The target is an XRE family transcriptional regulator from Bacillota, possibly a single domain of it: MIDDSSMKFCNLLAQMIKEAGLSNVKFYTALGIKKPYFYDILSGKVNPPPSERQFAMLRLLKPKPEQIELFFDLAAQERNEVPADIAQTLKNKDLCRELRNDIDYEKLLKNGEYKNE

The starting binder is a nanobody, numbered sequentially along its chain: QVKLQESGGGLVQPGGSLRLSCASSVPISSILAMGWYRQAPGKQRELVAGIDRDGDADYADSVKGRFTISRDDAKNTVFLQMNSLTTEDTAVYYCNALYESDGILEDYWGQGTQVTVSS

Predicted starting complex, target first:
């Protein structure tokens, strides 16, 4: 056993496809993507797919709830983005406004001051 | 509607071979993906092999190197060649087709064919 602190999206995806009882062929054809792109994802050669495809994958995989959070977190981490489930939820205007009430804009805008030479 | 008819099952000794066939009521060129699943007594149905329209296949780890899925579009038939059979391969084998009609994806299943590996 080697360090597992670096679980990757592609490893989770492979596990979830197997647990769903799907062939790789059935999965990528149902998803509507081409074989080369699918295997680039599965091997880790490319980033996890964009959010719309992430949701499409989960609709096919129907995983246990605990795997869903990990799926979105790994995809977001590897894409350097907000998790897709969170991003989708934040389209709710009222929720977005509630979160903004806690933001200190003076402090936020002072961080990362640009040094120009 | 897609109808699938399996054939070729039977009794075979360990180490023997069988070839399963799955005939389709529609051109298999119009089917997105086909495959074989199996279910042993008291177990859940599990994937054996899948094949897309281009003939690209994948296999469960337990059958890699022993089983080969193939297609013959002229006969509207998908095959499963099973070699080096063991008693653990004993199951009912089901053909599956993933078919798209009017943007809706549907799975179709055959009735199954029994494969029994016994000394």
């Amino acid at each position: 056993m080697i360090d597992d602190s670096s679980m990757k999206f592609c490893n989770l995806l492979a596990q979830m496809i197997k647990e769903a009882g799907l062939s790789n062929v059935k999965f990528y054809t149902a998803l509507g993507i081409k074989k080369p792109y699918f295997y680039d994802i599965l091997s880790g050669k490319v980033n996890p797919p964009p959010s719309e495809r992430q949701f499409a994958m989960l609709r096919l995989l129907k995983p246990k709830p605990e795997q869903i959070e990990l799926f979105f977190d790994l995809a977001a981490q590897e894409r350097n983005e907000v998790p897709a489930d969170i991003a989708q939820t934040l389209k709710n205007k009222d929720l977005c406004r509630e979160l903004r009430n806690d933001i200190d804009y003076e402090k936020l805008l002072k961080n990362g001051e640009y040094k120009n030479e | 509607q897609v109808k699938l008819q399996e054939s070729g099952g039977g009794l075979v000794q360990p180490g023997g071979s069988l070839r399963l066939s799955c005939a389709s009521s529609v051109p298999i060129s119009s089917i997105l993906a086909m495959g074989w699943y199996r279910q042993a007594p008291g177990k859940q149905r599990e994937l054996v092999a899948g094949i897309d329209r281009d003939g690209d296949a994948d296999y469960a780890d337990s059958v890699k190197g022993r089983f080969t899925i193939s297609r013959d579009d002229a006969k509207n038939t998908v095959f499963l060649q099973m070699n080096s059979l063991t008693t653990e391969d004993t199951a009912v084998y089901y053909c599956n087709a993933l078919y798209e009609s009017d943007g809706i994806l549907e799975d179709y299943w055959g009735q199954g064919t029994q494969v029994t590996v016994s000394s």

The site on the target runs from a loop (Gly21, Leu22, Ser23) into helical residues Asn24, Val25, Lys26, Tyr28, Thr29, Ala30 and Lys35. It mixes small nonpolar patches with hydrogen-bonding groups and positive charge. All structures and effects on binding here come from computer modelling, not from measurement. Replacements are always in the binder, and each design is compared with the template, the best design so far.

Design 1 is Asp52Ser + Glu100Lys + Leu105Met, in CDR2 and CDR3. The starting nanobody cannot be placed reliably on the target, so the old residues have no known contacts. The combination is predicted to improve binding and becomes the template. Met105 rests against target Ala30, Ser52 grazes Val25 and Thr29, and Lys100 has no lasting partner. A flexible, nonpolar methionine plausibly suits the alanine's methyl group, but the credit cannot be divided.

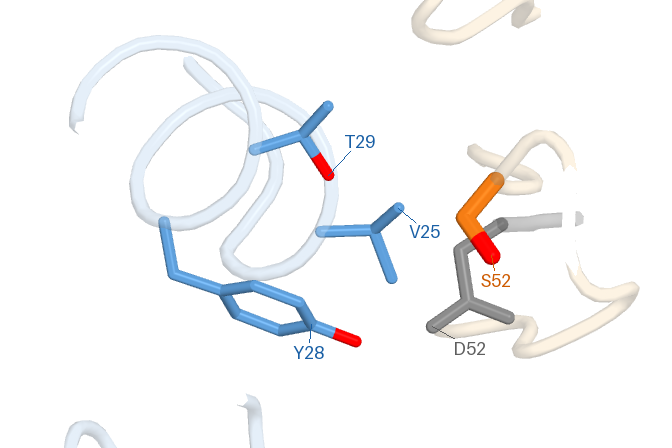
Asp52Ser near target Val25, Tyr28 and Thr29, with the old side chain gray, the new one orange and target residues blue. In every panel, a dashed line is a polar contact in that particular model; the description keeps to bonds found in a majority of the models.

Design 2 is Gly50Thr + Ile51Val + Asp56Val + Asp58Leu, all in CDR2. Gly50 and Ile51 only brush the target. Asp56 hydrogen-bonds to target Tyr28 and forms a salt bridge with Lys35, while Asp58 hydrogen-bonds to the backbone of Asn24 and Val25. This set is predicted to weaken binding greatly. No dependable pose remains, probably because nonpolar side chains cannot accept the aspartates' hydrogen bonds.

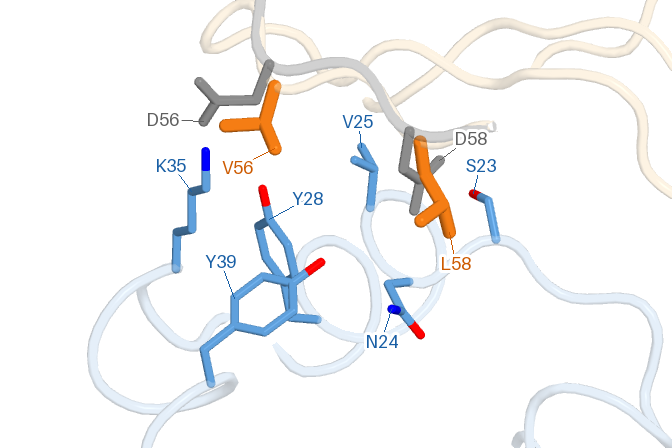
Asp58Leu and Asp56Val laid onto the template's pose, near target Asn24, Val25, Tyr28 and Lys35.

Design 3 is Ala33Trp + Ala57Arg + Ile104Lys. Ala33, in CDR1, lies against target Lys26, Ala57 skims Val25, and Ile104 has no regular contact. The result is a far better predicted binder and the new template. Trp33 covers both Val25 and Lys26, while Arg57 and Lys104 add no contacts. Elsewhere, framework Tyr37 gains a hydrogen bond to Lys26, and Asp56 settles against Val25 but loses its Lys35 salt bridge. The broad indole ring is the likeliest contributor, since it suits valine and the hydrocarbon stem of lysine.

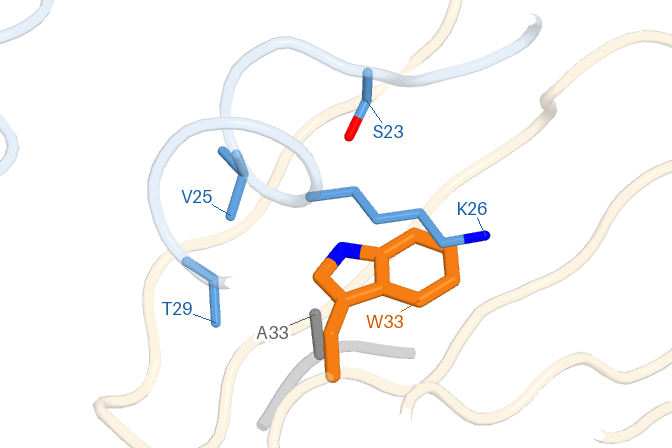
Ala33Trp beside target Ser23, Val25, Lys26 and Thr29.

Design 4 is Leu32Lys + Leu98Ile + Asp107Ser. Leu32 grazes target Thr29, and in CDR3 Leu98 sits against Ala30 while Asp107 pairs with Lys26. These replacements are expected to hurt badly. Lys32 still grazes Thr29 and Ile98 meets Lys26 and Ala30, but Ser107 loses hold of the target. Trp33 now reaches Thr29 and Asp56 regains its salt bridge, yet neither rescues the design. Leaving Lys26 without its acidic partner may be the main cost.

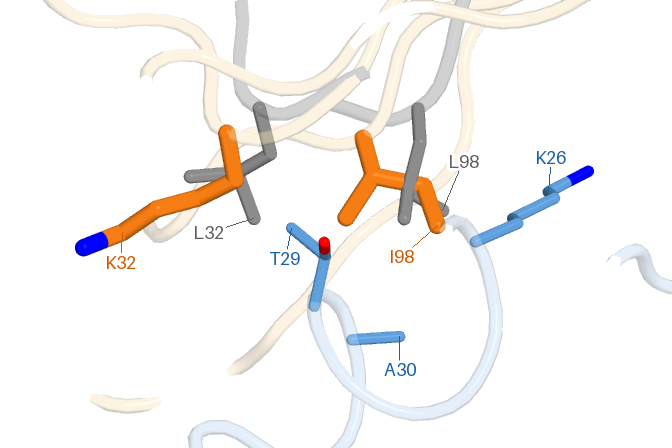
Leu98Ile and Leu32Lys near target Lys26, Thr29 and Ala30.

Design 5 is Ser52Tyr + Asp56Gln + Asp58Glu. Ser52 lightly touches target Val25 and Thr29, Asp56 bonds to Tyr28, and Asp58 bonds to the Asn24 backbone while lying against Ser23 and Val25. Binding is predicted to be severely impaired, and the model finds no convincing placement. All three side chains grow, so crowding around Val25 is a reasonable guess. Keeping the charge at 58 is not enough in this combination.

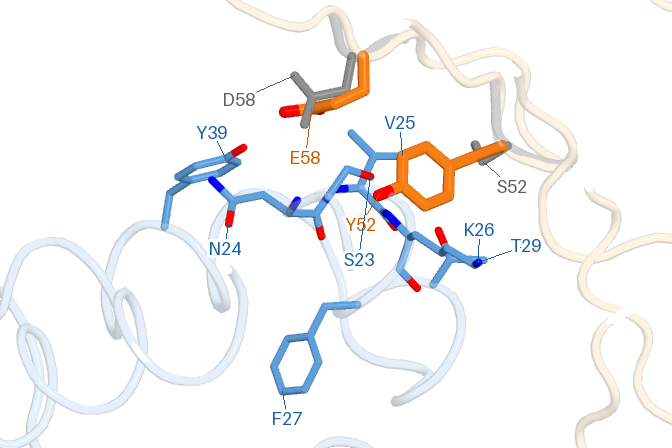
Asp58Glu and Ser52Tyr laid onto the template's pose, near target Ser23, Asn24, Val25 and Thr29.

Design 6 is Leu32Ile + Asp56His + Met105Tyr. Leu32 brushes target Thr29, Asp56 engages Val25 and Tyr28, and Met105 meets Ala30. This is a much poorer predicted binder. Ile32 reaches Ala30, and Tyr105 hydrogen-bonds to the Ala30 backbone and leans on Arg59 and Leu60. However, His56 disengages and Asp58 loses its bond to Asn24. The new contacts apparently cannot make up for a loosened CDR2.

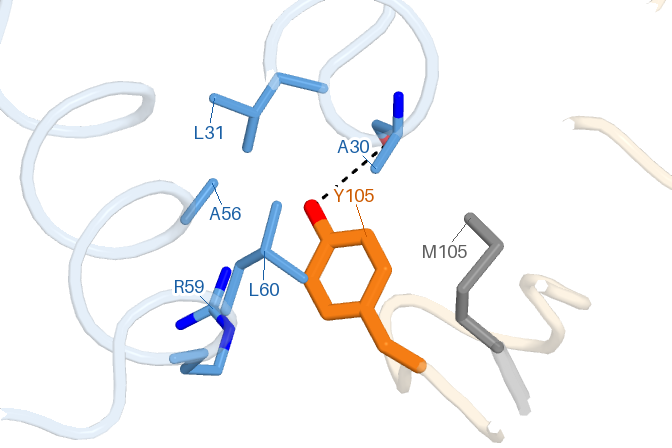
Met105Tyr near target Ala30, Arg59 and Leu60.

Design 7 is Leu32Asp + Arg53Lys + Tyr99Arg + Asp107Glu. Leu32 skims target Thr29, Arg53 and Tyr99 have no consistent partners, and Asp107 forms the salt bridge with Lys26. The set is expected to help, and it is carried forward as the template. Glu107 keeps the bridge, Asp32 still skims Thr29, and Lys53 and Arg99 remain unengaged. Trp33 extends to Thr29 and Asp56 recovers Lys35. Design 4 shows those same gains but lacks the acid at 107, which suggests that this charge matters. The longer glutamate may reach Lys26 more comfortably, though its effect is not isolated.

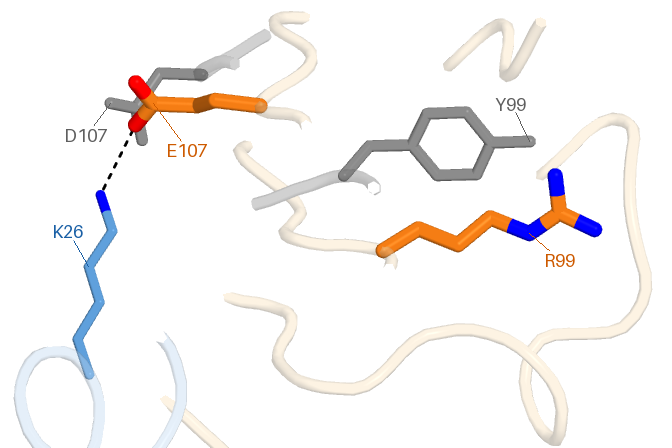
Asp107Glu and Tyr99Arg, shown with target Lys26.

Design 8 is Asp32Asn + Met105Asn + Glu107Trp. Asp32 lies at the edge of target Thr29, Met105 contacts Ala30, and Glu107 pairs with Lys26. The change is predicted to be very harmful. The nanobody shifts, so that Asn105 and Trp107 hydrogen-bond to target Glu19, with Trp107 also against Gln15 and Lys18. Asn32 loses touch, and Leu98 leaves Lys26. Removing a nonpolar contact and a charge pair together probably frees CDR3 to settle on a less suitable surface.

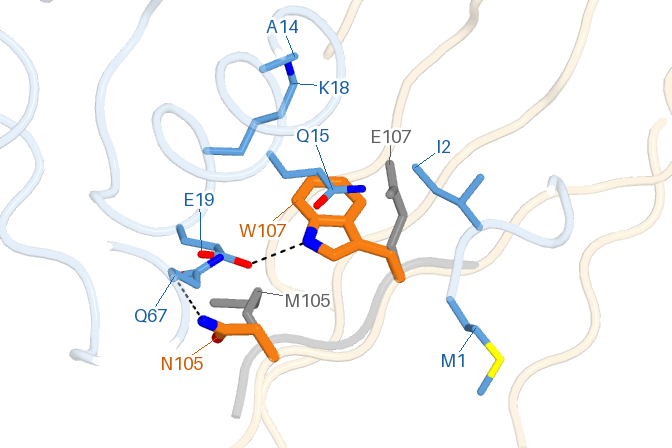
Glu107Trp and Met105Asn, with the old binder laid onto the new pose, near target Gln15, Lys18 and Glu19.

Design 9 is Trp33Ala + Lys53Arg + Met105Leu, each a return to the starting residue. Trp33 spans target Val25, Lys26 and Thr29, Lys53 is unengaged, and Met105 lies on Ala30. The reversions are predicted to weaken binding sharply, and the pose becomes uncertain. Losing the indole's surface is an obvious suspect. However, design 1 holds a pose with both Ala33 and Arg53, so the leucine may share the blame.

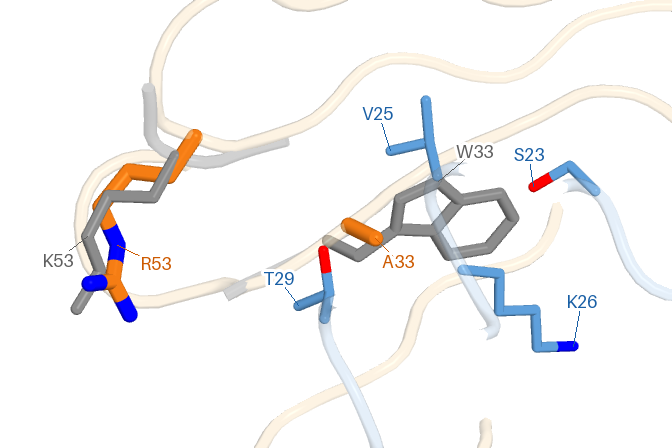
Trp33Ala and Lys53Arg, shown with target Val25, Lys26 and Thr29.

Design 10 is Trp33Asn + Asp56Ser + Glu107Asn. Besides the packing of Trp33, these positions supply the Asp56 bonds to target Tyr28 and Lys35 and the Glu107 bridge to Lys26. The trio is expected to hurt greatly. No trustworthy complex emerges. Small neutral polar groups can hydrogen-bond, but they presumably replace neither the ring's area nor the acids' attraction to the lysines.

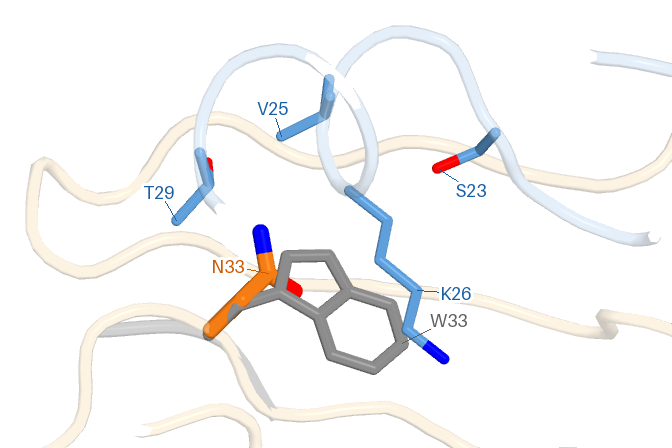
Trp33Asn laid onto the template's pose, beside target Val25, Lys26 and Thr29.

Design 11 is Asp32Gly + Asp56Tyr + Asp58Leu. Asp32 grazes target Thr29, while Asp56 and Asp58 flank Val25, bonding to Tyr28 and Lys35 and to the Asn24 backbone respectively. Predicted binding is much weaker, with no settled pose. As in design 2, both CDR2 carboxylates are gone, and extra hydrophobic bulk near Val25 seems a poor exchange.

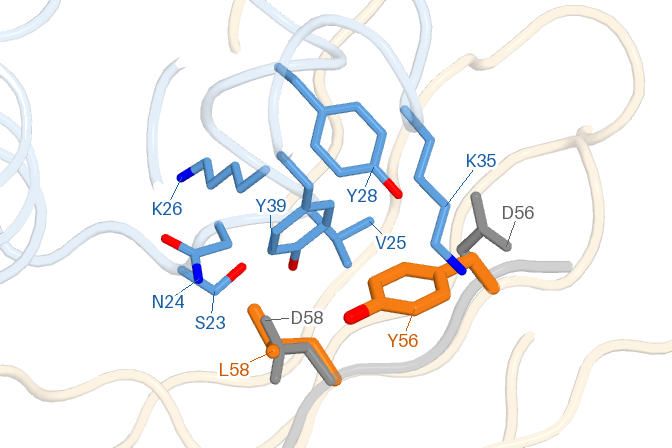
Asp56Tyr and Asp58Leu laid onto the template's pose, near target Asn24, Val25, Tyr28 and Lys35.

Design 12 is Asp32Ser + Asn96Ile + Leu98Tyr + Glu107Leu. Asp32 brushes target Thr29, and the other three surround Lys26: Asn96 with a hydrogen bond, Glu107 with a salt bridge, and Leu98 with packing that extends to Ala30. This is predicted to impair binding heavily. The nanobody can no longer be positioned with confidence. A likely reason is that the lysine's charged tip would be enclosed with fewer polar partners, which is energetically costly.

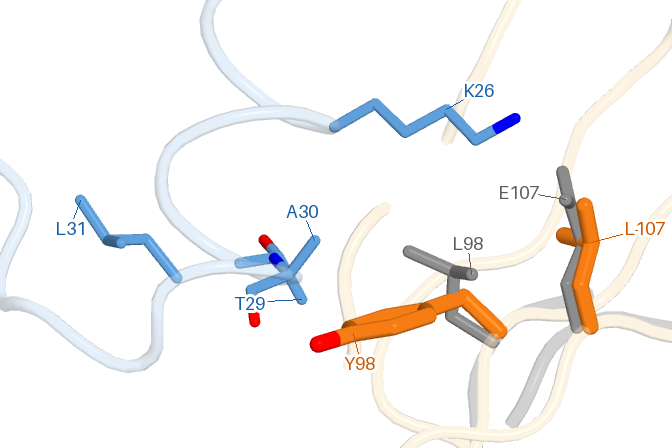
Leu98Tyr and Glu107Leu laid onto the template's pose, near target Lys26, Thr29 and Ala30.

Design 13 is Asp32Leu + Asp56Val + Asn96Trp. Asp32 has slight contact with target Thr29, Asp56 holds Tyr28 and Lys35, and Asn96 bonds to Lys26. A far poorer predicted binder results, again without a clear pose. Earlier templates tolerate Leu32, so suspicion falls on the other two, each of which removes a polar partner from a target lysine.

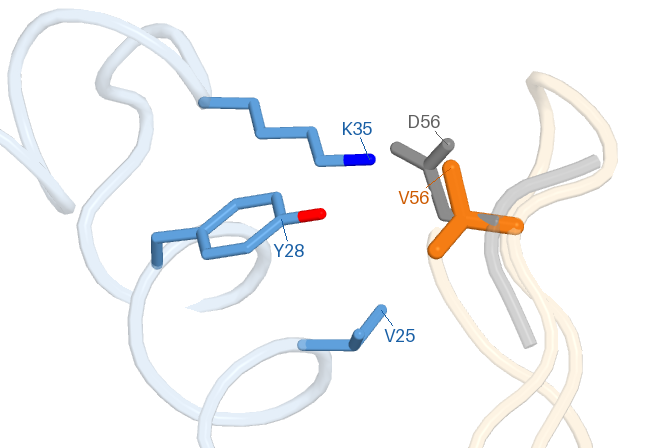
Asp56Val laid onto the template's pose, near target Val25, Tyr28 and Lys35.

Design 14 is Asp32Ile + Trp33Tyr + Ser52Thr + Asn96Asp. Asp32 and Ser52 skim target Thr29, Trp33 covers Val25, Lys26 and Thr29, and Asn96 hydrogen-bonds to Lys26. Together the replacements are predicted to be strongly harmful. Yet Ile32 and Thr52 both press against Thr29, and Asp96 forms a salt bridge with Lys26. Tyr33 keeps Val25 and Lys26 but not Thr29, and Asp56 slips off Val25. These modest losses do not readily explain so large a drop.

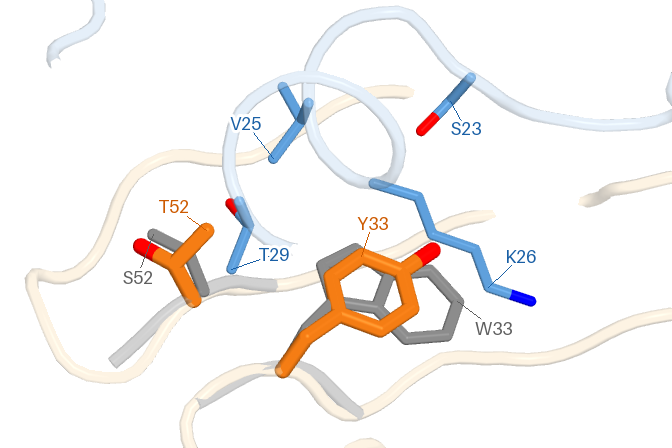
Trp33Tyr and Ser52Thr near target Val25, Lys26 and Thr29.

Design 15 is Ser52Leu + Asp56Gly + Asp58Leu. Ser52 just reaches target Val25 and Thr29, and the aspartates link CDR2 to Asn24, Tyr28 and Lys35. The set is expected to hurt considerably, leaving no credible placement. Glycine cannot crowd anything, so the feature shared with designs 2 and 11, loss of both carboxylates, is the simplest explanation.

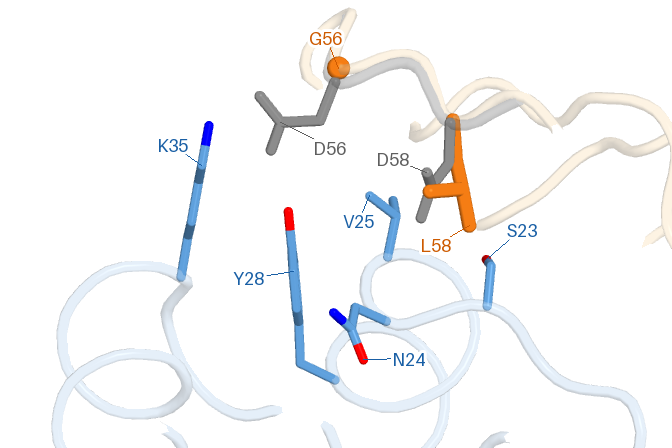
Asp58Leu and Asp56Gly laid onto the template's pose, near target Asn24, Val25, Tyr28 and Lys35.

Design 16 is Trp33Lys + Asp58Trp + Asn96Tyr. Trp33 lies over target Val25, Lys26 and Thr29, Asp58 bonds to the Asn24 backbone, and Asn96 bonds to Lys26. These replacements are predicted to weaken binding drastically. The complex is too uncertain to yield contacts. Lys33 may repel Lys26, and large rings may not fit where short polar groups did.

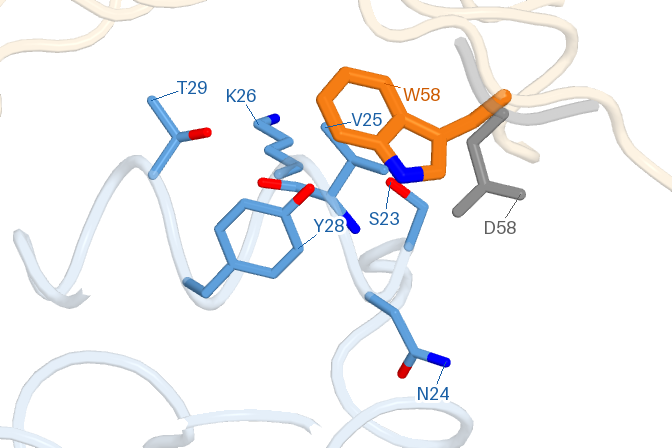
Asp58Trp laid onto the template's pose, near target Ser23, Asn24 and Val25.

Design 17 is Ser52Trp + Arg57Val + Met105Val. Ser52 and Arg57 both graze target Val25, Ser52 also grazes Thr29, and Met105 rests on Ala30. Binding is predicted to be greatly impaired, and no reliable pose is found, although the acids and Trp33 are all retained. Tryptophan may be too bulky at 52, and valine too short to reach Ala30. Light contact need not mean spare room.

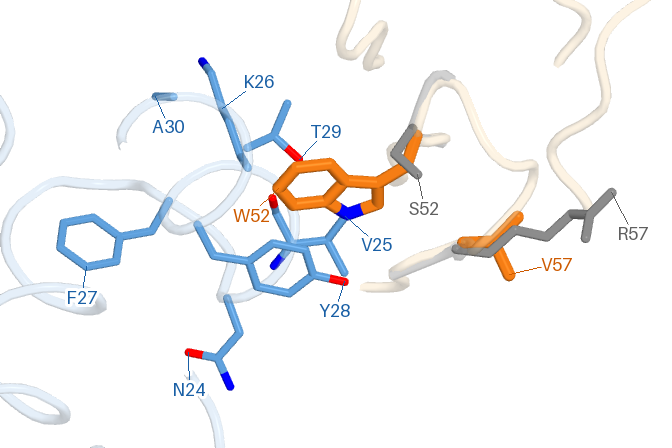
Ser52Trp and Arg57Val laid onto the template's pose, near target Val25, Tyr28 and Thr29.

The best overall is design 7, which also carries the replacements of designs 1 and 3. It is a far better predicted binder than the start, although confidence in its interface is only moderate.

Its sequence is: QVKLQESGGGLVQPGGSLRLSCASSVPISSIDWMGWYRQAPGKQRELVAGISKDGDRDYADSVKGRFTISRDDAKNTVFLQMNSLTTEDTAVYYCNALRKSDGKMEEYWGQGTQVTVSS

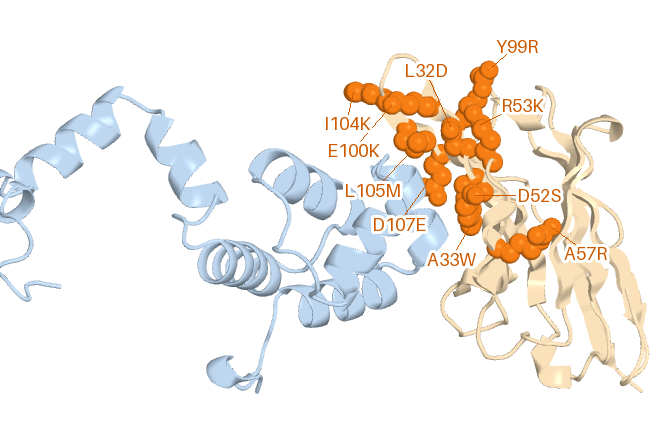
The whole final complex, with the target pale blue, the binder pale orange and side chains that differ from the start as orange spheres.

For this target, the predictions favor surrounding Lys26 with both polar and nonpolar partners. The binder offers an acid at 107, hydrogen bonds from Asn96 and Tyr37, and packing from Trp33 and Leu98. Position 33 does best with a broad aromatic ring that also covers target Val25 and Thr29, while Leu98 and the flexible Met105 suit Ala30. In CDR2, short acids are favored: Asp56 for target Tyr28 and Lys35, and Asp58 for the Asn24 backbone. The framework meets the target's loop, with Tyr37 bonding to the Gly21 backbone and Leu47 against Ser23.

The predictions disfavor replacing either CDR2 aspartate, removing the charge at 107, shrinking Trp33, or adding bulk at 52 or 96. They also warn against trading these interactions for new contacts farther out. Since every design changes several residues at once, these preferences are inferences from combinations.